# Tuning a minibinder against a phage protein

The target was a phage protein from bacteria.

Target sequence: MAKHITIKVPGKHPQTGELTTFELKGQRMDIDIGGQAVPFLIHGRGIGTSLTHIPSGYRIALLGGWLTARYAIPENKPSRATCAQMAIARLVAQYGSRHLLDRLNCKPVINEMADCAR

Starting binder sequence: MSAMEQVRRLYEDYVRSGAPNPPAFFDLADEMERALEEDFRRTGDKAKLIRELQEAIRLLEKLVPFV

Modelled complex:
């Protein structure tokens, strides 16, 4: 079953510069980090394809390599989900699981998971 | 101007804007990709397209706050 959800993310209003929220739609994917299942959103398209931490609404990685793989290895292109796992693995290798979780858990919660479970 | 010069200009204009937000980010990425794909349609040079897409992605990665 495709988990198509909408979340809120922070940003500045394009005309006024005021801090506000924006809605992003994408597919939910939970990724294990240090034994904790962490909810992410795969959203966007092309080289702007992004991985966003659902509770905080903060983008943590770009998945645009998925697009370039389509040109380089079209018969063996990795899925968006595979690219998301690889992006998290890189961050885990760089920071360690505990440090990465701490950074994510420090962010203000803008999306309650009960609101996103549907 | 070259497609890559257009990509760099789009990036610089975005950074200069001072009001970053998700729609503007996706517009930037779409415009970069469009410029490079348009050039590829004229040249047929796939290796160039891959290199330039990778460079555009590297520019966009500078805008991701967790890295």
């Amino acid at each position: 079953m495709a988990k198509h959800i909408t979340i809120k993310v922070p940003g500045k209003h394009p005309q006024t510069g005021e801090l506000t929220t924006f809605e992003l739609k994408g597919q939910r994917m939970d990724i294990d980090i240090g034994g904790q299942a962490v909810p992410f959103l795969i959203h966007g398209r092309g080289i702007g394809t992004s991985l966003t931490h659902i509770p905080s609404g903060y983008r943590i990685a770009l998945l645009g390599g998925w697009l370039t793989a389509r040109y380089a290895i079209p018969e063996n292109k990795p899925s968006r989900a595979t690219c998301a796992q690889m992006a998290i693995a890189r961050l885990v290798a760089q920071y360690g699981s505990r440090h990465l979780l701490d950074r994510l858990n420090c962010k203000p919660v803008i999306n309650e998971m009960a609101d996103c479970a549907r | 101007m070259s497609a890559m010069e257009q990509v760099r200009r789009l990036y610089e204009d975005y950074v200069r804007s001072g009001a970053p937000n998700p729609p503007a980010f996706f517009d930037l990425a779409d415009e970069m990709e469009r410029a490079l794909e348009e050039d590829f349609r004229r040249t047929g040079d796939k290796a160039k397209l891959i290199r330039e897409l990778q460079e555009a992605i590297r520019l966009l990665e500078k805008l991701v706050p967790f890295v």

All structures and binding outcomes described here were computed, not measured.

## 1. Q to E at position 6

Binder Q6, in the first helix, had no lasting contact with the target. The mutant's predicted affinity was about the same as that of the starting design. E6 also stayed clear of the target, which probably explained why the added charge mattered little. The starting sequence remained the working design.

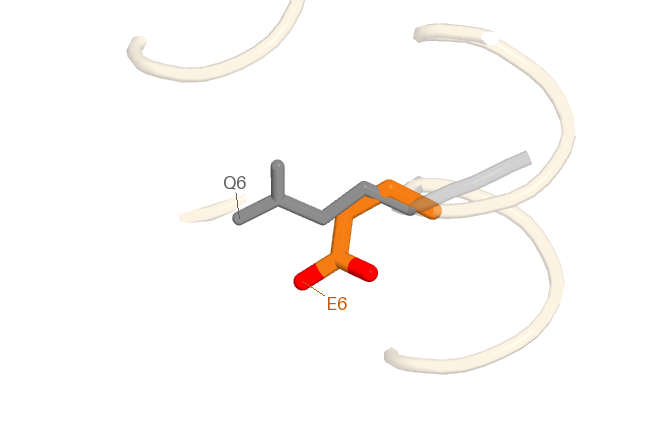
Q to E at position 6, with the old side chain gray and the new one orange; target residues, blue in close-ups, are too distant to appear. In every panel, a dashed line is a polar contact in that particular model; a bond that most other predictions lack is treated as absent in the text.

## 2. L to F at position 60 and V to I at position 67

Binder L60, in the third helix, rested against target I47, while the terminal V67 grazed target I60 and Y95. When these substitutions were modeled, the complex was destabilized, and both were dropped. F60 touched target I47, G48 and L62, and I67 met target I60, L100 and R103. The broader contacts did not explain the decline.

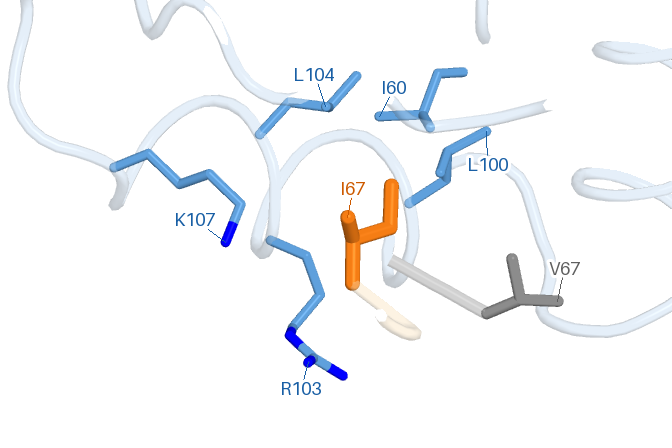
V to I at position 67 near target I60, L100 and R103, with the old binder laid onto the new pose.

## 3. P to Y at position 22 and D to Q at position 30

In the second helix, binder P22 lay against target V9 and F22, and binder D30 formed a salt bridge with target R45. In predicted binding, the mutant was essentially unchanged, and it was not kept. Y22 hydrogen-bonded to the backbone of target G57 and R59, while Q30 held R45 through a hydrogen bond. A gain at one site may have offset a loss at the other.

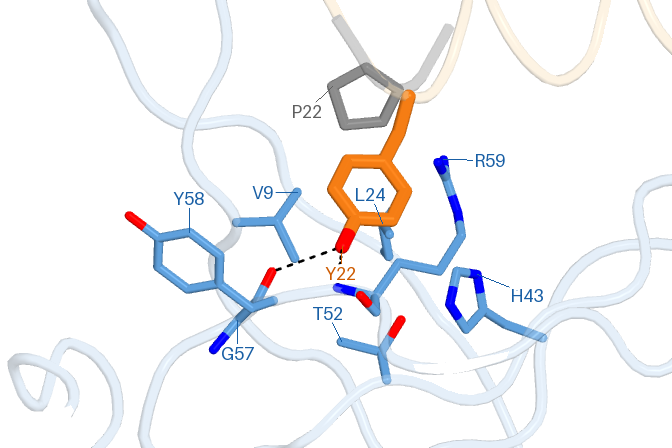
P to Y at position 22 among target V9, L24, H43, G57 and R59.

## 4. N to W at position 21

Binder N21, in the loop before the second helix, touched target F22 and hydrogen-bonded to the backbone of target K12. Our model suggested that the substitution enhanced recognition of the target, so this mutant became the working design.

W21 lay against target H43 and R59, plausible partners for a broad aromatic ring. The loop also rearranged: binder G18 and W21 made backbone hydrogen bonds with K12, while binder P20 traded its own for contact with target P14. Either effect could have helped.

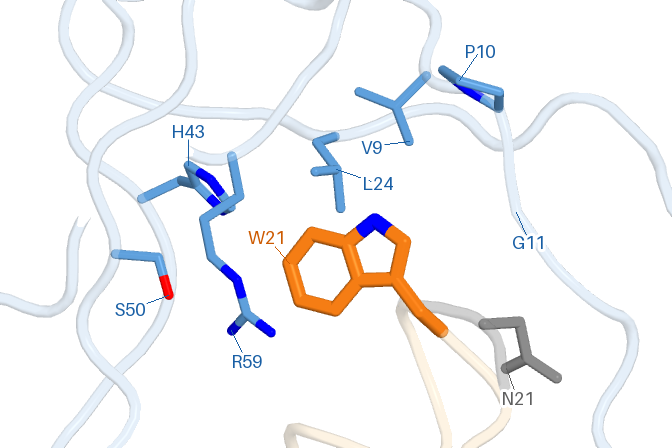
N to W at position 21 near target V9, H43 and R59.

## 5. P to L at position 20 and I to Q at position 57

Binder P20 touched target P14, and I57, in the third helix, touched target I47 and G64. Owing to these substitutions, the modeled complex weakened, and neither was retained. Q57 kept both partners and added a hydrogen bond to the G64 backbone. L20 bonded to the backbone of target K12, but binder G18 and W21 lost their bonds there. The altered loop or a polar group beside I47 may have been responsible.

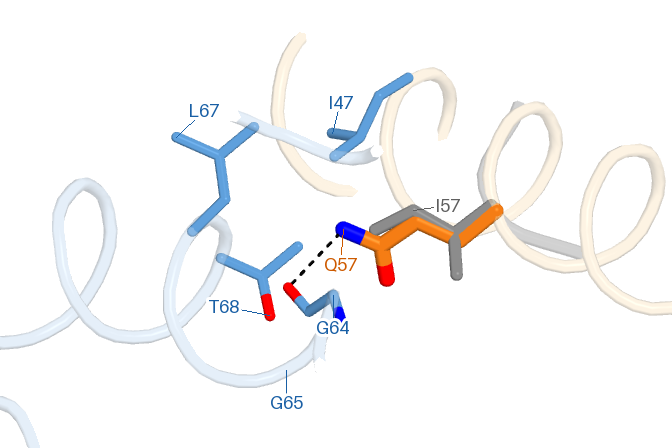
I to Q at position 57 beside target I47 and G64.

## 6. P to Y at position 20

This substitution changed only binder P20, the loop residue contacting target P14. With tyrosine there, the binder was predicted to hold the target less tightly, so proline stayed. Y20 touched target G11 and bonded to the K12 backbone. As with leucine, binder G18 and W21 lost their K12 bonds, and W21 left target H43. A bulky, largely nonpolar residue here seemed to cost the loop more than it added.

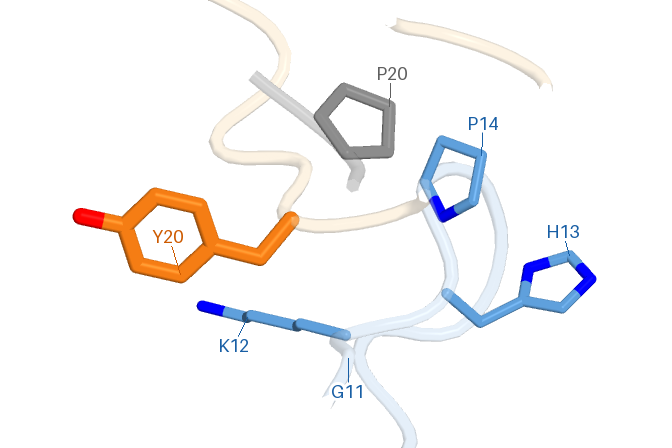
P to Y at position 20 alongside target G11, K12 and P14.

## 7. K to I at position 46 and I to W at position 57

In the third helix, binder K46 leaned on target Y71 and hydrogen-bonded to its backbone, while I57 contacted target I47 and G64. The mutant's computed affinity seemed to match that of the working design, which was left in place. I46 still touched Y71 without the bond, and W57 lay over target L62, G64 and G65. The glycines probably left room for the large ring.

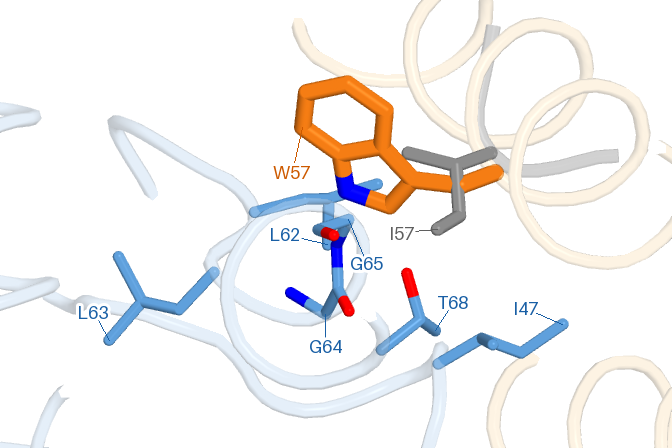
I to W at position 57 near target L62, G64 and G65.

## 8. F to L at position 25 and L to I at position 53

Binder F25, in the second helix, nestled against target G48, R59 and L62; L53, in the third, met target T68 and Y71. In the model, this pair greatly destabilized the complex and was discarded. I53 kept both partners, but L25 only brushed R59, and the binder loop lost bonds to target K12. Removing the aromatic ring was the likelier cause, although it was not tested alone.

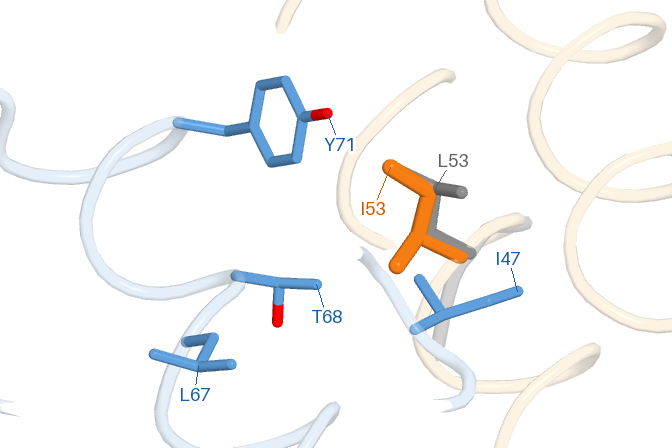
L to I at position 53 beside target T68 and Y71.

## 9. A to I at position 56 and V to E at position 64

Binder A56, in the third helix, scarcely reached target I47, while V64, in the tail, sat against target R59, I60 and L62. Predicted binding was impaired, and the mutant was set aside. I56 made firmer contact with I47, but binder L60 shifted off it, and E64 merely skimmed R59. Crowding around I47 or the loss of valine's nonpolar fit could have accounted for this.

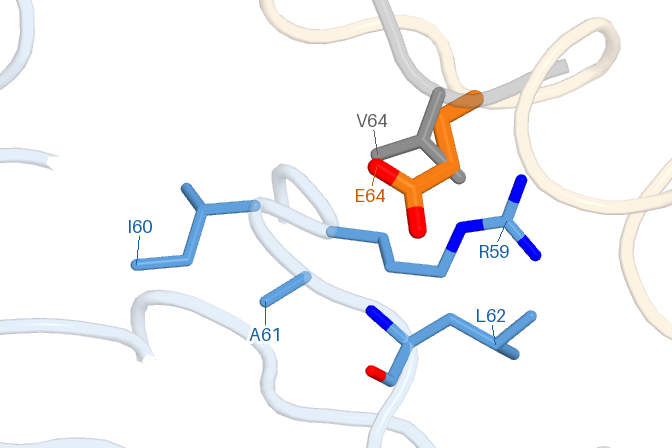
V to E at position 64 near target R59, I60 and L62.

## 10. F to N at position 25 and L to M at position 53

Binder F25 contacted target G48, R59 and L62, and binder L53 contacted target T68 and Y71. Our model suggested that these substitutions severely hindered recognition, so neither was kept. N25 made no lasting contact, and M53 moved to target I47. Both mutants lacking F25 had thus fared very poorly, pointing to the ring as an anchor, though both had also lost L53.

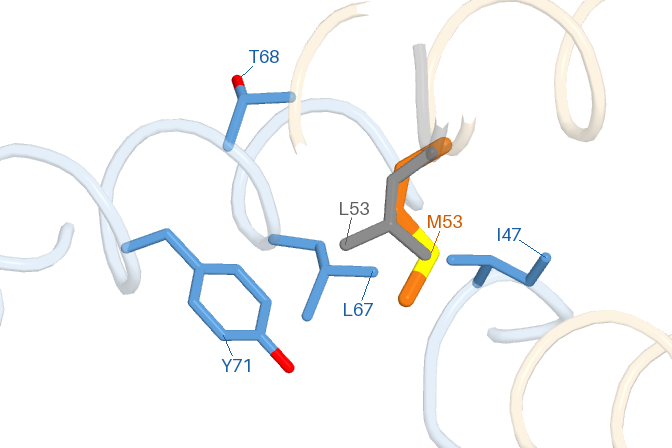
L to M at position 53 among target I47, L67, T68 and Y71.

## 11. P to L at position 22 and L to Q at position 63

Binder P22 fitted against target V9, F22 and L24, whereas L63, ending the third helix, hardly touched target R59. The substitutions weakened the predicted complex and were dropped. Q63 remained peripheral, L22 kept only L24, and binder G18 and W21 lost their bonds to target K12. Leucine may have given up proline's fit without the compensating hydrogen bonds that tyrosine had made.

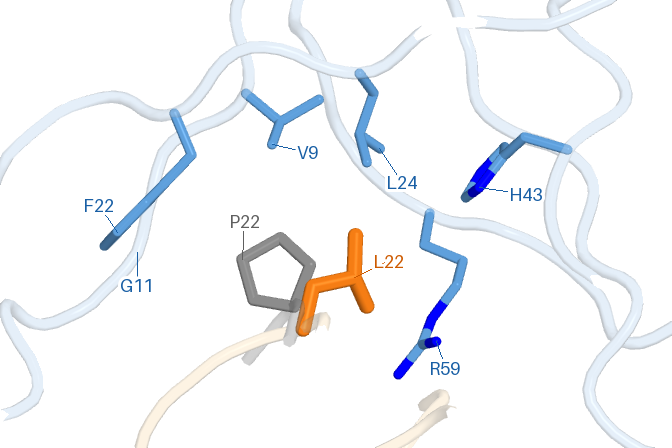
P to L at position 22 near target V9, F22 and L24.

## 12. P to D at position 20 and E to Q at position 33

Binder P20 touched target P14. Binder E33, in the second helix, contacted target I47 and L67, hydrogen-bonded to the I47 backbone and formed a salt bridge with target R70. With both substitutions, the binder appeared to bind more tightly in the model, and it became the working design.

Q33 kept everything except the salt bridge. D20 rested on target K12 and bonded to its backbone, while binder W21 shifted to target P14 and F22. Unlike the mutants with L20 or Y20, this one preserved binder G18's bond to K12. That may have helped, but neither substitution could be credited alone.

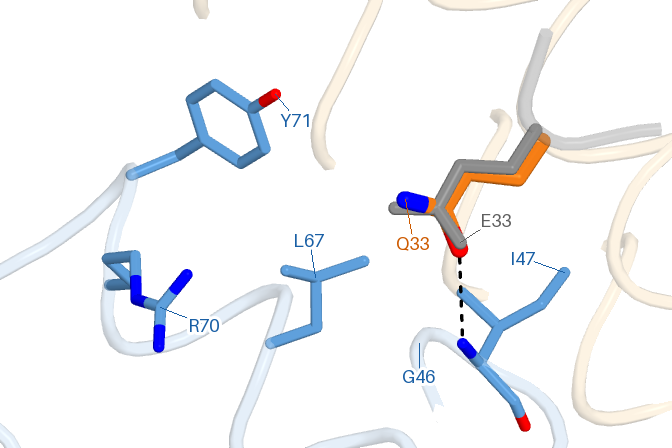
E to Q at position 33 near target I47, L67 and R70.

## 13. F to L at position 66

Binder F66, in the tail, lay among target I60, Y95, L100, R103 and L104. The mutant's expected affinity was about level with that of the working design, which kept phenylalanine. L66 had no persistent contact, suggesting that this patch contributed little despite its apparent size.

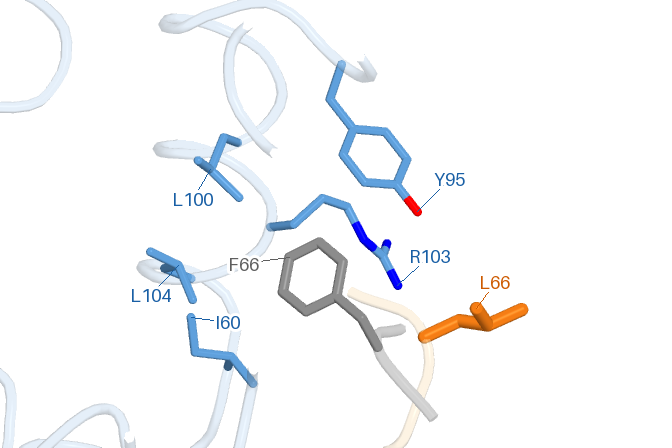
F to L at position 66 near target I60, Y95, L100 and R103.

## 14. D to R at position 30 and Q to E at position 33

Binder D30 paired with the positive charge of target R45, while Q33 touched target I47 and L67 and bonded to the I47 backbone. When the substitutions were modeled, the complex lost stability, and they were rejected. E33 preserved glutamine's contacts, but R30 found no steady partner, and binder D27 also lost a salt bridge to R45. Repulsion between the arginines was a likely contributor.

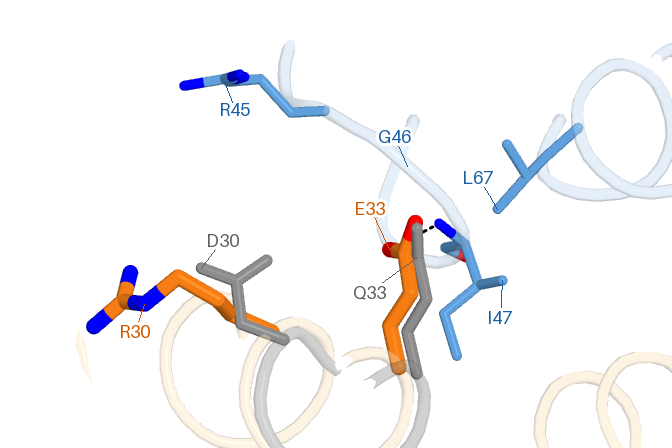
D to R at position 30 and Q to E at position 33 facing target R45, I47 and L67.

## 15. F to D at position 26

Binder F26, in the second helix, covered target G44 and G48. As for computed binding, the mutant was about unchanged and was not carried forward. D26 formed a salt bridge with target R45 instead, so a polar interaction apparently could stand in for the ring's packing.

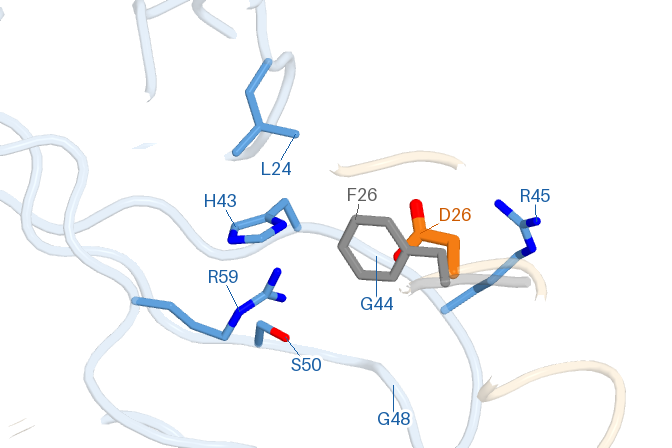
F to D at position 26 beside target G44, R45 and G48.

## 16. W to N at position 21 and F to Q at position 26

Binder W21 now touched target P14 and F22, and F26 still covered target G44 and G48. Our model suggested that the pair improved recognition, and this mutant became the working design.

N21 contacted target G11 and F22 and hydrogen-bonded to the K12 backbone. Q26 lay along target G44 and R45 and bonded to the R45 backbone. Either bond could have contributed. Tryptophan had already left target H43 and R59 when binder D20 and Q33 arrived, so its earlier advantage may have lapsed.

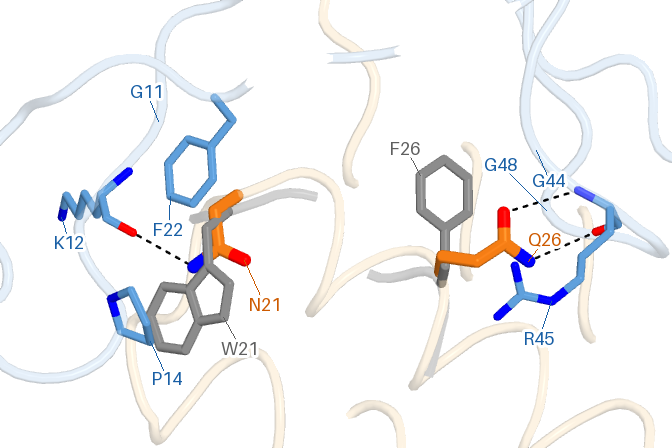
W to N at position 21 and F to Q at position 26 near target K12, F22, G44 and R45.

## 17. Q to M at position 33 and P to E at position 65

Binder Q33 bonded to the backbone of target I47, while P65, in the tail, grazed target R59. Owing to these substitutions, the computed complex weakened, and the working design stood. E65 stayed at the margin. M33 touched target I47 and L67 but lacked the hydrogen bond, a plausible reason for the decline.

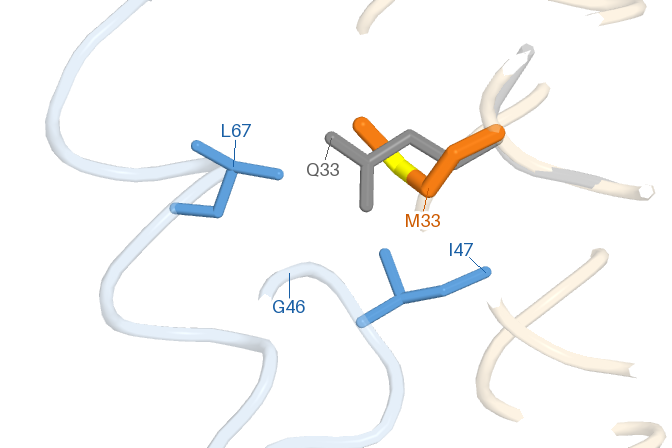
Q to M at position 33 beside target G46, I47 and L67.

## 18. D to T at position 30 and Q to L at position 33

Binder D30 held target R45 by a salt bridge, and Q33 held the target I47 backbone by a hydrogen bond. With both replaced, the binder was predicted to bind less tightly, and the mutant was discarded. T30 scarcely reached R45, and L33, like methionine, touched target I47 and L67 without bonding. Nonpolar contact apparently could not make up for the lost polar links.

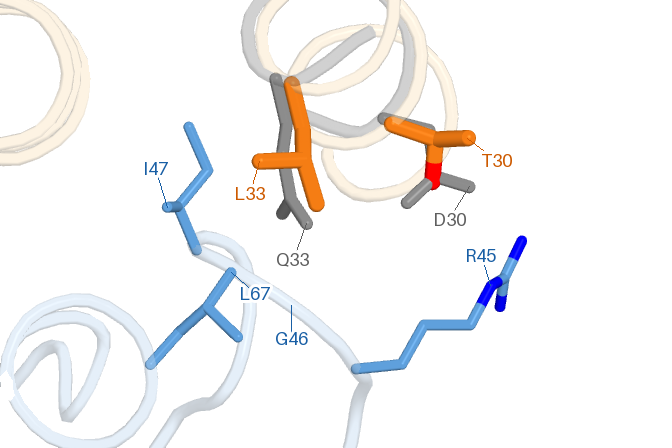
D to T at position 30 and Q to L at position 33 near target R45, I47 and L67.

## 19. Q to W at position 26 and D to E at position 30

Binder Q26 touched target G44 and R45 and bonded to the R45 backbone, while D30 paired with that arginine's charge. The mutant's predicted affinity was lower than that of the working design, so it was not adopted. E30 kept the salt bridge, and W26 met target L24, H43 and G44 without the backbone bond. The missing bond, the larger ring or the longer acid may have worsened the fit.

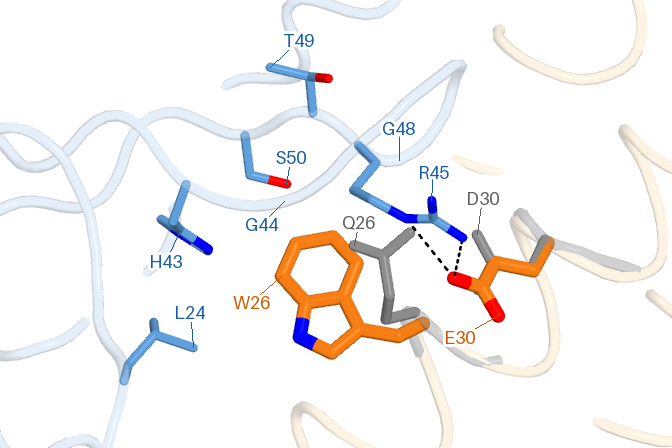
Q to W at position 26 and D to E at position 30 near target L24, H43, G44 and R45.

## The resulting design and the target's preferences

Mutant 16 was the best overall, with far better predicted binding than the start. It carried P to D at position 20, F to Q at position 26 and E to Q at position 33, with position 21 back at asparagine.

Final binder sequence: MSAMEQVRRLYEDYVRSGADNPPAFQDLADEMQRALEEDFRRTGDKAKLIRELQEAIRLLEKLVPFV

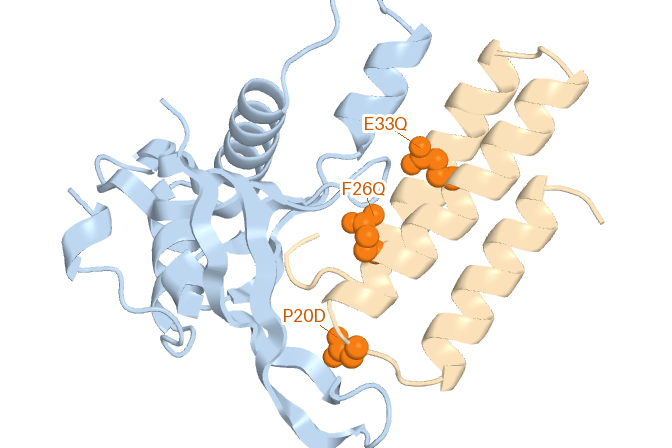
The whole final complex, with the target pale blue, the binder pale orange and side chains that differ from the start as orange spheres.

The predictions favored a nonpolar core: binder P22 against target V9, F22 and L24, an aromatic F25 against target R59 and L62, and V64 against target R59, I60 and L62. Along the third helix, binder L49, I50 and L53 met target Y71, while I57 and L60 met target I47.

Around that core, they favored polar residues: binder D20 and N21 along target K12, glutamines at positions 26 and 33 bonding to the backbone of target R45 and I47, and D30 pairing with the charge of R45. Most of these preferences were inferred from paired substitutions. Binder positions 6 and 66 tolerated the changes tried.

The predictions disfavored mutants with bulky residues at position 20, a positive charge at 30, nonpolar residues at 33 or an acid at 64, and above all those that replaced F25 and L53 together.